Single and paired replacements in a minibinder against a CobB/CobQ-like domain

The target is a CobB/CobQ-like glutamine amidotransferase domain-containing protein from Actinomycetes.

Target sequence: MIGGGFPEVYAPELSANEPLRAAVAGLAASGAPIAAECAGLLYLAHSLDGEPMCGVLAAKARMSERLTLGYREAVAVSDTSLAAAGTRVRGHEFHRTTIVPGAGPEPAWGLVHPERRTEGFAQGDVHASYLHVHWASVPGAAARFVDRCASPAG

Starting binder sequence: GIVTVRVRDGDREVELPVAEEYAETIRQLLRAFFERERRRGGRPLSPRERRRRRAFRRIWRLLKEQMSPEEAAELLSSLIIGAPGAAADAANQ

Predicted complex (target, then binder):
Amino acid sequence: MIGGGFPEVYAPELSANEPLRAAVAGLAASGAPIAAECAGLLYLAHSLDGEPMCGVLAAKARMSERLTLGYREAVAVSDTSLAAAGTRVRGHEFHRTTIVPGAGPEPAWGLVHPERRTEGFAQGDVHASYLHVHWASVPGAAARFVDRCASPAG
Amino acid sequence: GIVTVRVRDGDREVELPVAEEYAETIRQLLRAFFERERRRGGRPLSPRERRRRRAFRRIWRLLKEQMSPEEAAELLSSLIIGAPGAAADAANQ
Repeated sequence: MIGGGFPEVYAPELSANEPLRAAVAGLAASGAPIAAECAGLLYLAHSLDGEPMCGVLAAKARMSERLTLGYREAVAVSDTSLAAAGTRVRGHEFHRTTIVPGAGPEPAWGLVHPERRTEGFAQGDVHASYLHVHWASVPGAAARFVDRCASPAG
Repeated sequence: GIVTVRVRDGDREVELPVAEEYAETIRQLLRAFFERERRRGGRPLSPRERRRRRAFRRIWRLLKEQMSPEEAAELLSSLIIGAPGAAADAANQ
């Protein structure tokens, strides 16, 4: 429960619940908008420490001894369910995991602080990343996400 | 910790336990969902939208069977699923 650690506590239980994993994966496959941050990212991954997760993302996560904690500035590199391309956001990371690959063919974000790199996944209207976005810094993101719930994916 | 987000939905106040770090995000999403429903004016959901809403209700049921409402709220705070009426369905259960 302490920041970034939720799936670690429940990973065996979540992995064992195949109907739940299948239901979430089915919604993602249907093009439903899904916004996942940190724990949600791990749940959508292929696996966490070898325990099967939803398999929505072609990425495998593991526990790490290193704490990743830091302020981030990011930009949306394409139009996504949360933001138009070029939208700048602020947020932070707080987790003790790694995920490989760390970004999809379409990344969730282009991080620009403290260093430039891509991060996370944008697949249809699924948007998943480690970044805890400070949503007050992104006016209209909630409305944009909700409006996509009524539309076909894309 | 867990806090309660309260948002007005017409004549009633909807309450939802959420992880504290997501409280403002969830508040904004709830307001946006309720505003969108008002704009629809009662227009029927499409077959796709109805399937998504049913799928979300099943997910919520499965979560509640596995974990406490507070634990389910923490997962769903980090994994926000956009199905018509999802926030209202979660709040009403």

All structures and effects described here come from computation, and none has been measured in the laboratory.

1. The replacement A32L, in the binder's first helix, is predicted to be strongly deleterious. The original alanine rests against target A142 and V146, whereas the leucine candidate cannot be placed on the target with confidence. The helices probably approach too closely here to admit a large, branched side chain.

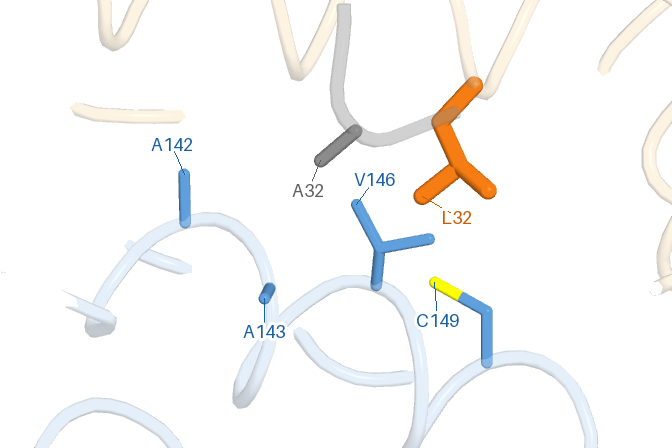
A32L, laid onto the earlier design's pose, near target A142, A143, V146 and C149, with the old side chain gray, the new one orange and target residues blue. Dashes in these pictures mark polar contacts in a single prediction; the discussion ignores those that don't recur across predictions.

2. With I81S, in the fourth helix, the candidate comes out far behind in the prediction. The isoleucine only grazes target L27, P33 and I34, and serine makes similarly faint contact with P33, I34 and F145. Binder A55 also loses touch with target L27. These modest changes hardly explain so large an effect, though isoleucine may support the binder's own fold.

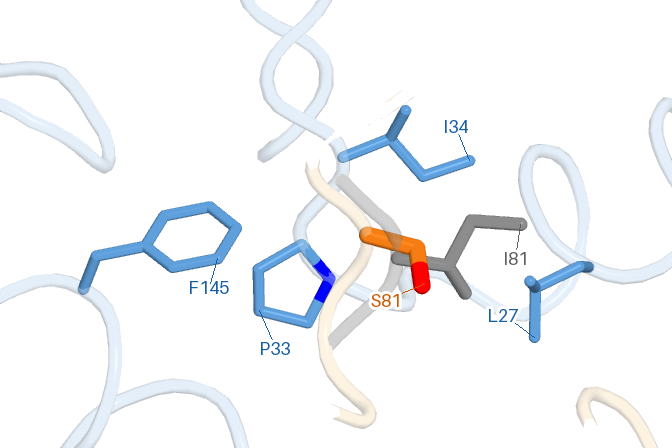
I81S with target L27, P33, I34 and F145.

3. I81P underperforms by a wide margin in silico. Proline keeps the light contacts with target L27, P33 and I34 and brushes F145, while binder A55 again parts from target L27. Since both a polar and a nonpolar substitute fare poorly, the size and shape of isoleucine may be what counts.

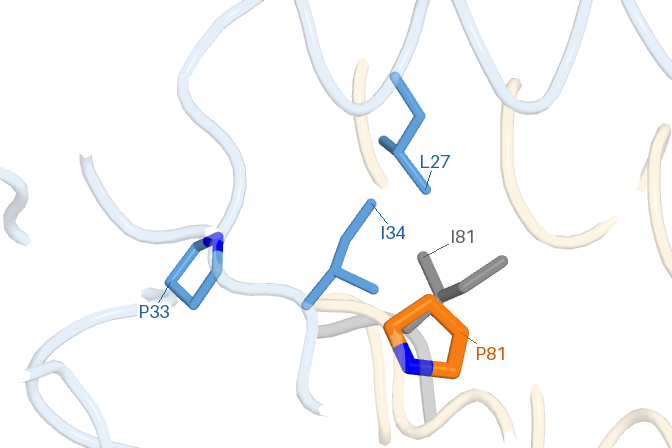
I81P with target L27, P33 and I34.

4. E71R, in the third helix, is predicted to be beneficial. Glutamate lies against target Y10 and hydrogen-bonds to it; arginine does both and also reaches target F6. Its long side chain and flat, positively charged tip plausibly suit this aromatic pair. E71R is carried forward in the best design so far.

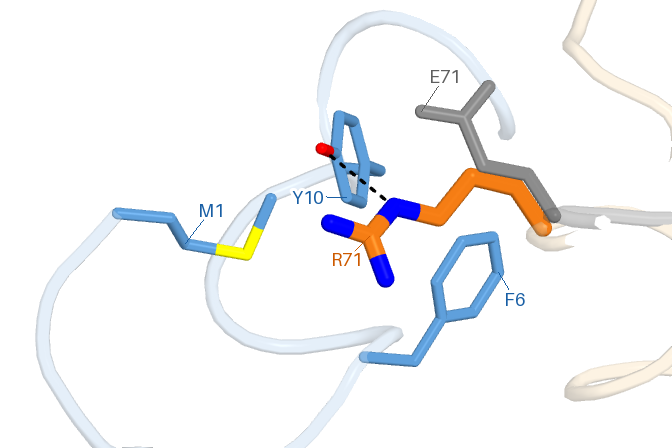
E71R with target M1, F6 and Y10.

5. Together, L79I in the third helix and G85P in the fourth underperform the best design so far in silico. Leucine nestles among target I34, G40, Y43 and L44, but isoleucine retains only G40 and Y43. Neither residue at binder position 85 engages the target consistently. Poorer filling of the hydrophobic site is a likely cause, although an effect of proline on the binder's backbone cannot be excluded.

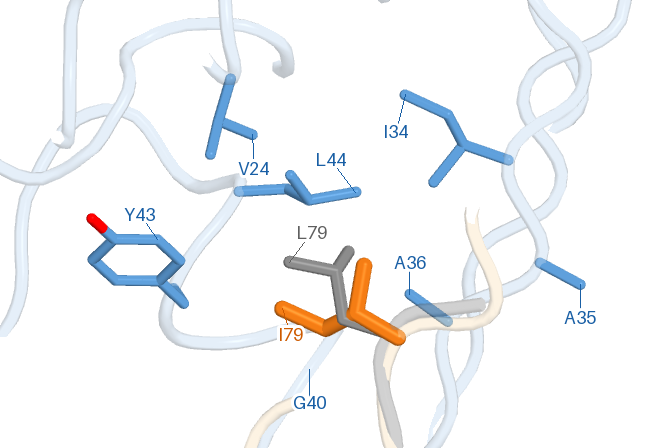
L79I with target V24, I34, A35, A36, G40, Y43 and L44.

6. T25S, in the first helix, is predicted to be neutral and is not retained. Serine leans on target W135 as threonine does, which suggests that the extra methyl group contributes little.

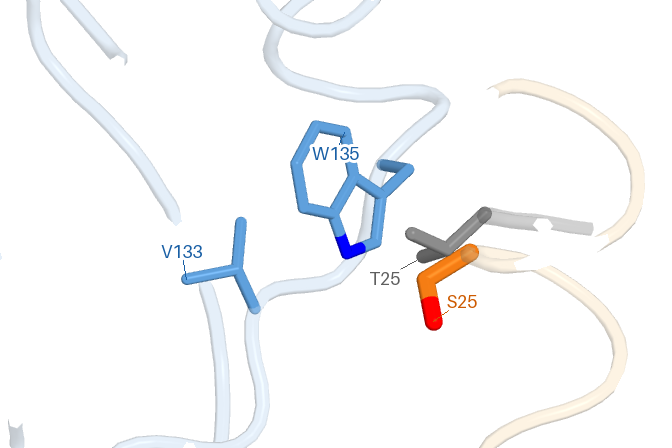
T25S with target V133 and W135.

7. A83I, in the fourth helix, leaves the prediction essentially unchanged and is set aside. Alanine just brushes target C149, and isoleucine finds no lasting partner. The added hydrophobic bulk apparently has nothing on the target to cover.

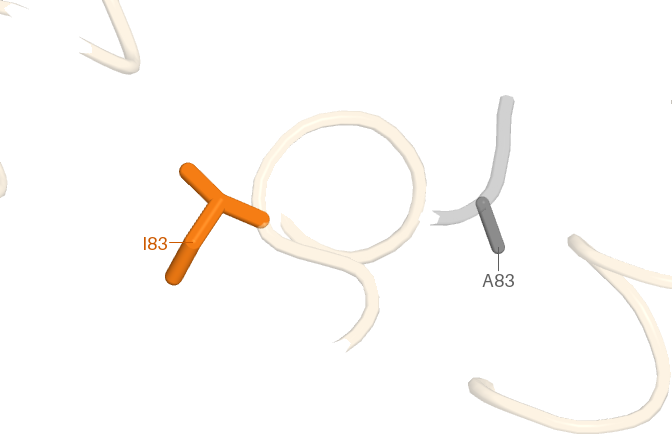
A83I, with the old binder laid onto the new pose and no target residue close enough to be drawn.

8. The candidate combining A32N with R58K, in the second helix, comes out behind in the prediction. Asparagine keeps alanine's contacts with target A142 and V146 and adds A143, but binder L29 and F33 lose target W135 and V146, respectively. Lysine gives up arginine's marginal contact with target P19 and A23. Crowding at binder position 32 would agree with the leucine result, but the two replacements are not separated here.

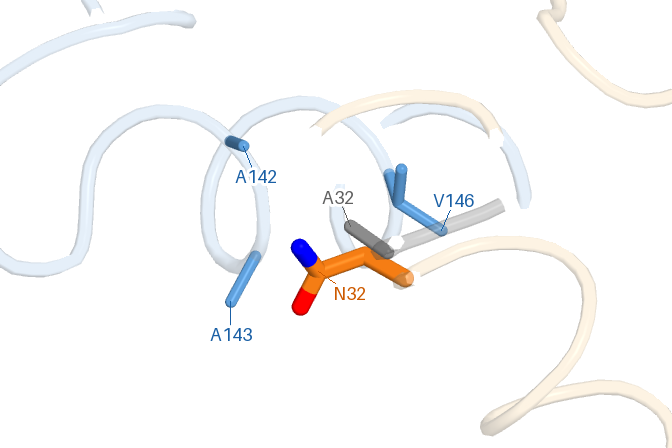
A32N with target A142, A143 and V146.

9. For L29A, in the first helix, the predicted effect is severely deleterious. Leucine spans target W135, A142 and F145, while alanine reaches only A142. Shortening the side chain probably leaves a gap beside the aromatic rings, which new contacts from binder L79 and I80 do not make up for.

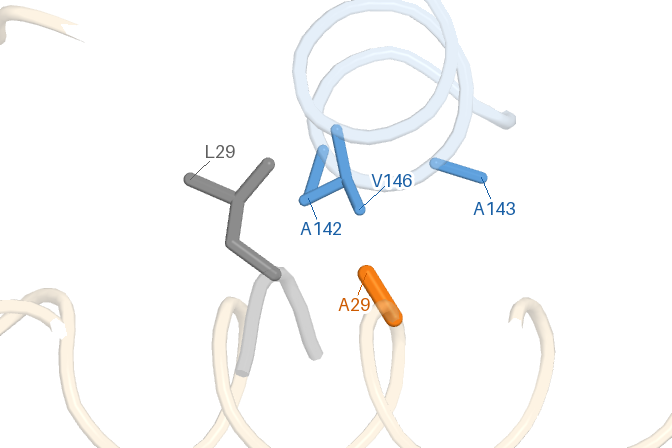
L29A, with the old binder laid onto the new pose, near target A142, A143 and V146.

10. R52E, in the second helix, underperforms in silico. Both side chains lie against target L27 and A32, but only arginine hydrogen-bonds to target S30 and the backbone of G31. Backbone carbonyls need a donor, which a charged glutamate cannot supply, and this likely accounts for the loss even though binder R48 takes over a bond to target G31.

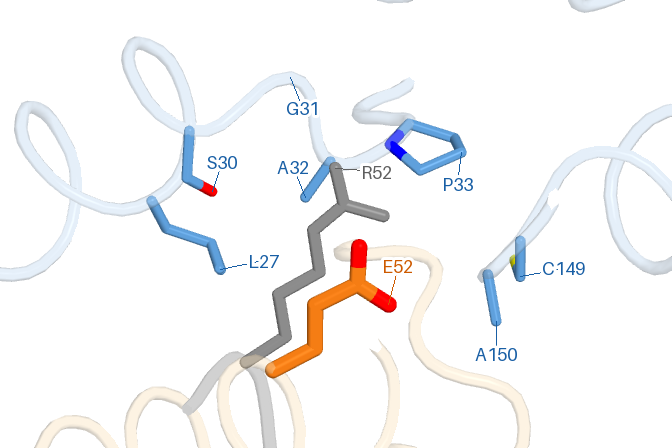
R52E with target L27, S30, G31, A32, P33, C149 and A150.

11. I59L, also in the second helix, is predicted to be deleterious. Isoleucine fits against target L20, A23 and V24; leucine keeps A23 and V24 but loses L20. As the two residues are isomers, the position of the branch seems to matter on this hydrophobic helix face.

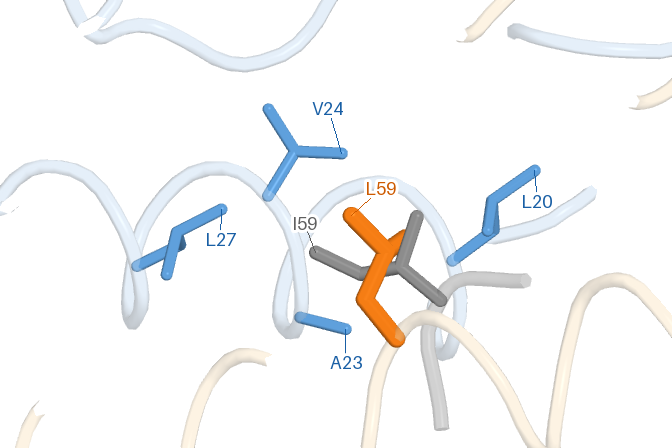
I59L with target L20, A23, V24 and L27.

12. L63A, one turn further along, outperforms the best design so far in silico. Leucine presses on target L20, which alanine only skims. Elsewhere, binder R36, F56 and I80 gain contacts with target A150, L27 and A35, respectively, while binder R52 and L79 lose some of theirs. The local contact does not explain the gain, but the smaller residue may let the helix settle more favorably. L63A is carried forward alongside E71R.

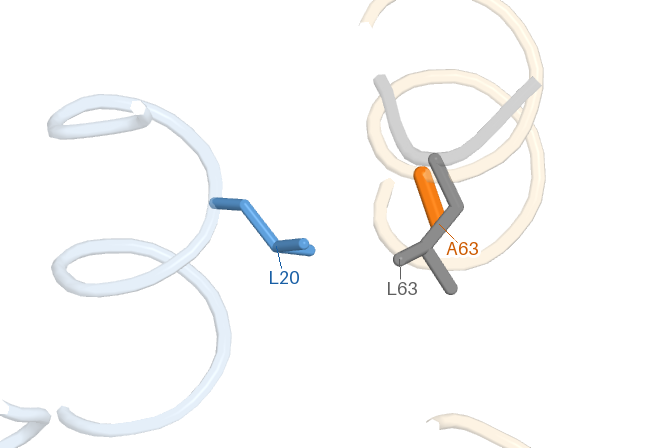
L63A with target L20.

13. T25S, now in the background containing L63A, comes out level in the prediction. Serine preserves threonine's contact with target W135 and adds a hydrogen bond to it, without a discernible net benefit. Either small hydroxyl-bearing residue appears adequate, and threonine stays.

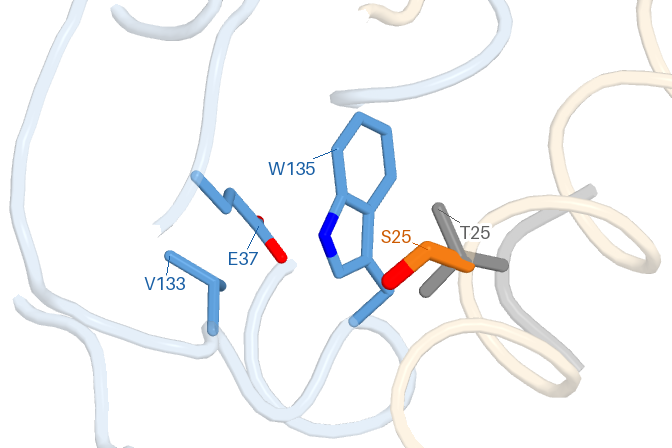
T25S with target E37, V133 and W135.

14. E49D and L62H, at opposite ends of the second helix, are jointly predicted to be neutral. Aspartate trades glutamate's contact with target A150 for hydrogen bonding to S151. Histidine keeps leucine's contacts with target P19 and L20 and adds a backbone hydrogen bond with N17. The new bonds may be offset by contacts lost elsewhere, including that of binder L29 with target F145. Neither replacement is kept.

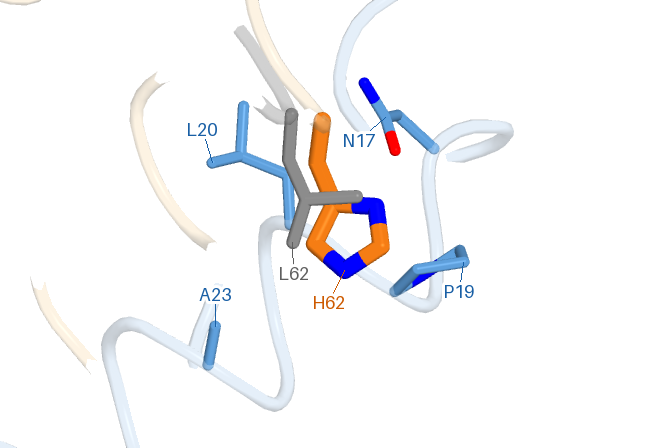
L62H with target N17, P19, L20 and A23.

15. R48F, early in the second helix, neither outperforms nor underperforms in silico. Arginine hydrogen-bonds to the backbone of target S30 and touches P152, whereas phenylalanine lies along A150, S151 and P152. Broader nonpolar contact seems to balance the lost polar one, and arginine remains.

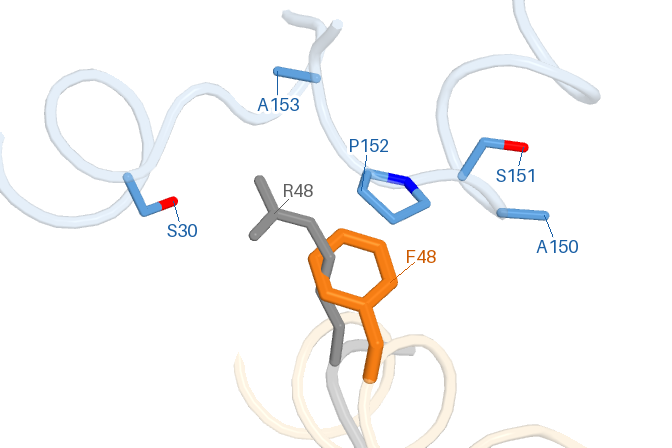
R48F with target S30, A150, S151, P152 and A153.

16. The charge reversal E35R, in the first helix, is predicted to be neutral and is not adopted. Neither side chain holds a contact with the target, which probably explains why the sign of the charge makes little difference.

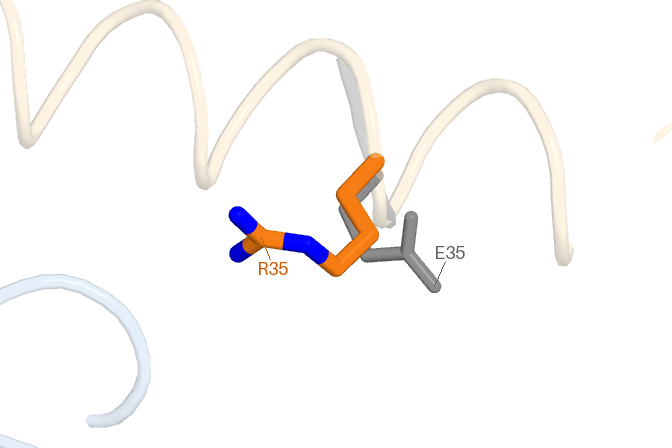
E35R, with no target residue close enough to be drawn.

17. With Q28L in the first helix and P84I in the fourth, the candidate comes out ahead in the prediction. Glutamine only grazes target A142, but leucine settles against W135 and A136. Proline has no consistent partner, but isoleucine meets target C149, as binder F56 now does too. Both replacements plausibly extend the hydrophobic interface, and their individual contributions are unknown. Both are carried forward.

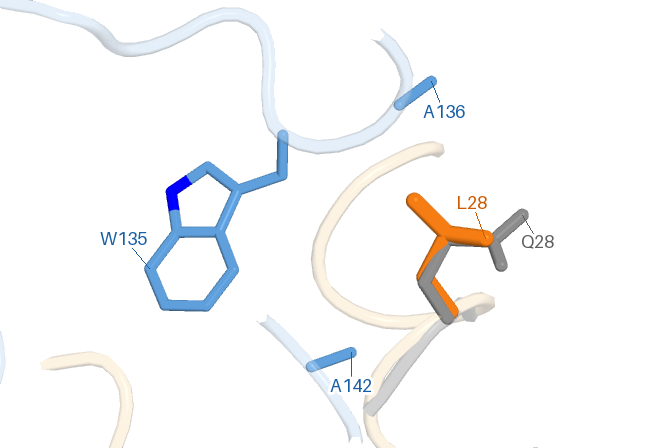
Q28L with target W135, A136 and A142.

The best design overall carries Q28L, L63A, E71R and P84I. It far outperforms the starting binder in silico, and its interface is modelled with confidence.

Final binder sequence: GIVTVRVRDGDREVELPVAEEYAETIRLLLRAFFERERRRGGRPLSPRERRRRRAFRRIWRLAKEQMSPERAAELLSSLIIGAIGAAADAANQ

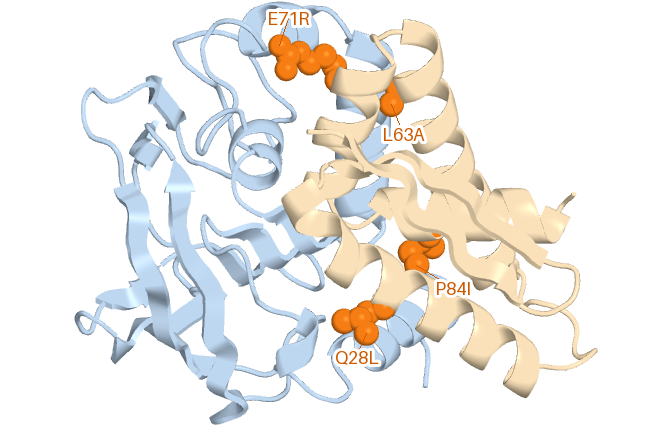
The final complex, with the target pale blue, the binder pale orange and the side chains that differ from the start shown as orange spheres.

The predictions favor a binder that fits the target's hydrophobic surfaces closely. Against target W135, A142, F145 and V146, they favor leucine at binder position 29, alanine at 32 and a small residue at 25. Against the target helix bearing L20, A23 and V24, they favor isoleucine at 59 and alanine at 63. Binder I81 is best preserved, as probably is L79, beside a segment in which binder S78 and I80 form backbone hydrogen bonds with target E37 and A35. Leucine at 28 and isoleucine at 84 are favored as a pair.

Among polar positions, the predictions favor arginine at binder position 52, donating hydrogen bonds to the target's backbone, and at 71, beside target Y10. Binder positions 35, 48 and 83 tolerate the alternatives tried. The changes to avoid, by these predictions, are added bulk at 32, a shortened side chain at 29, serine or proline at 81, glutamate at 52 and leucine at 59.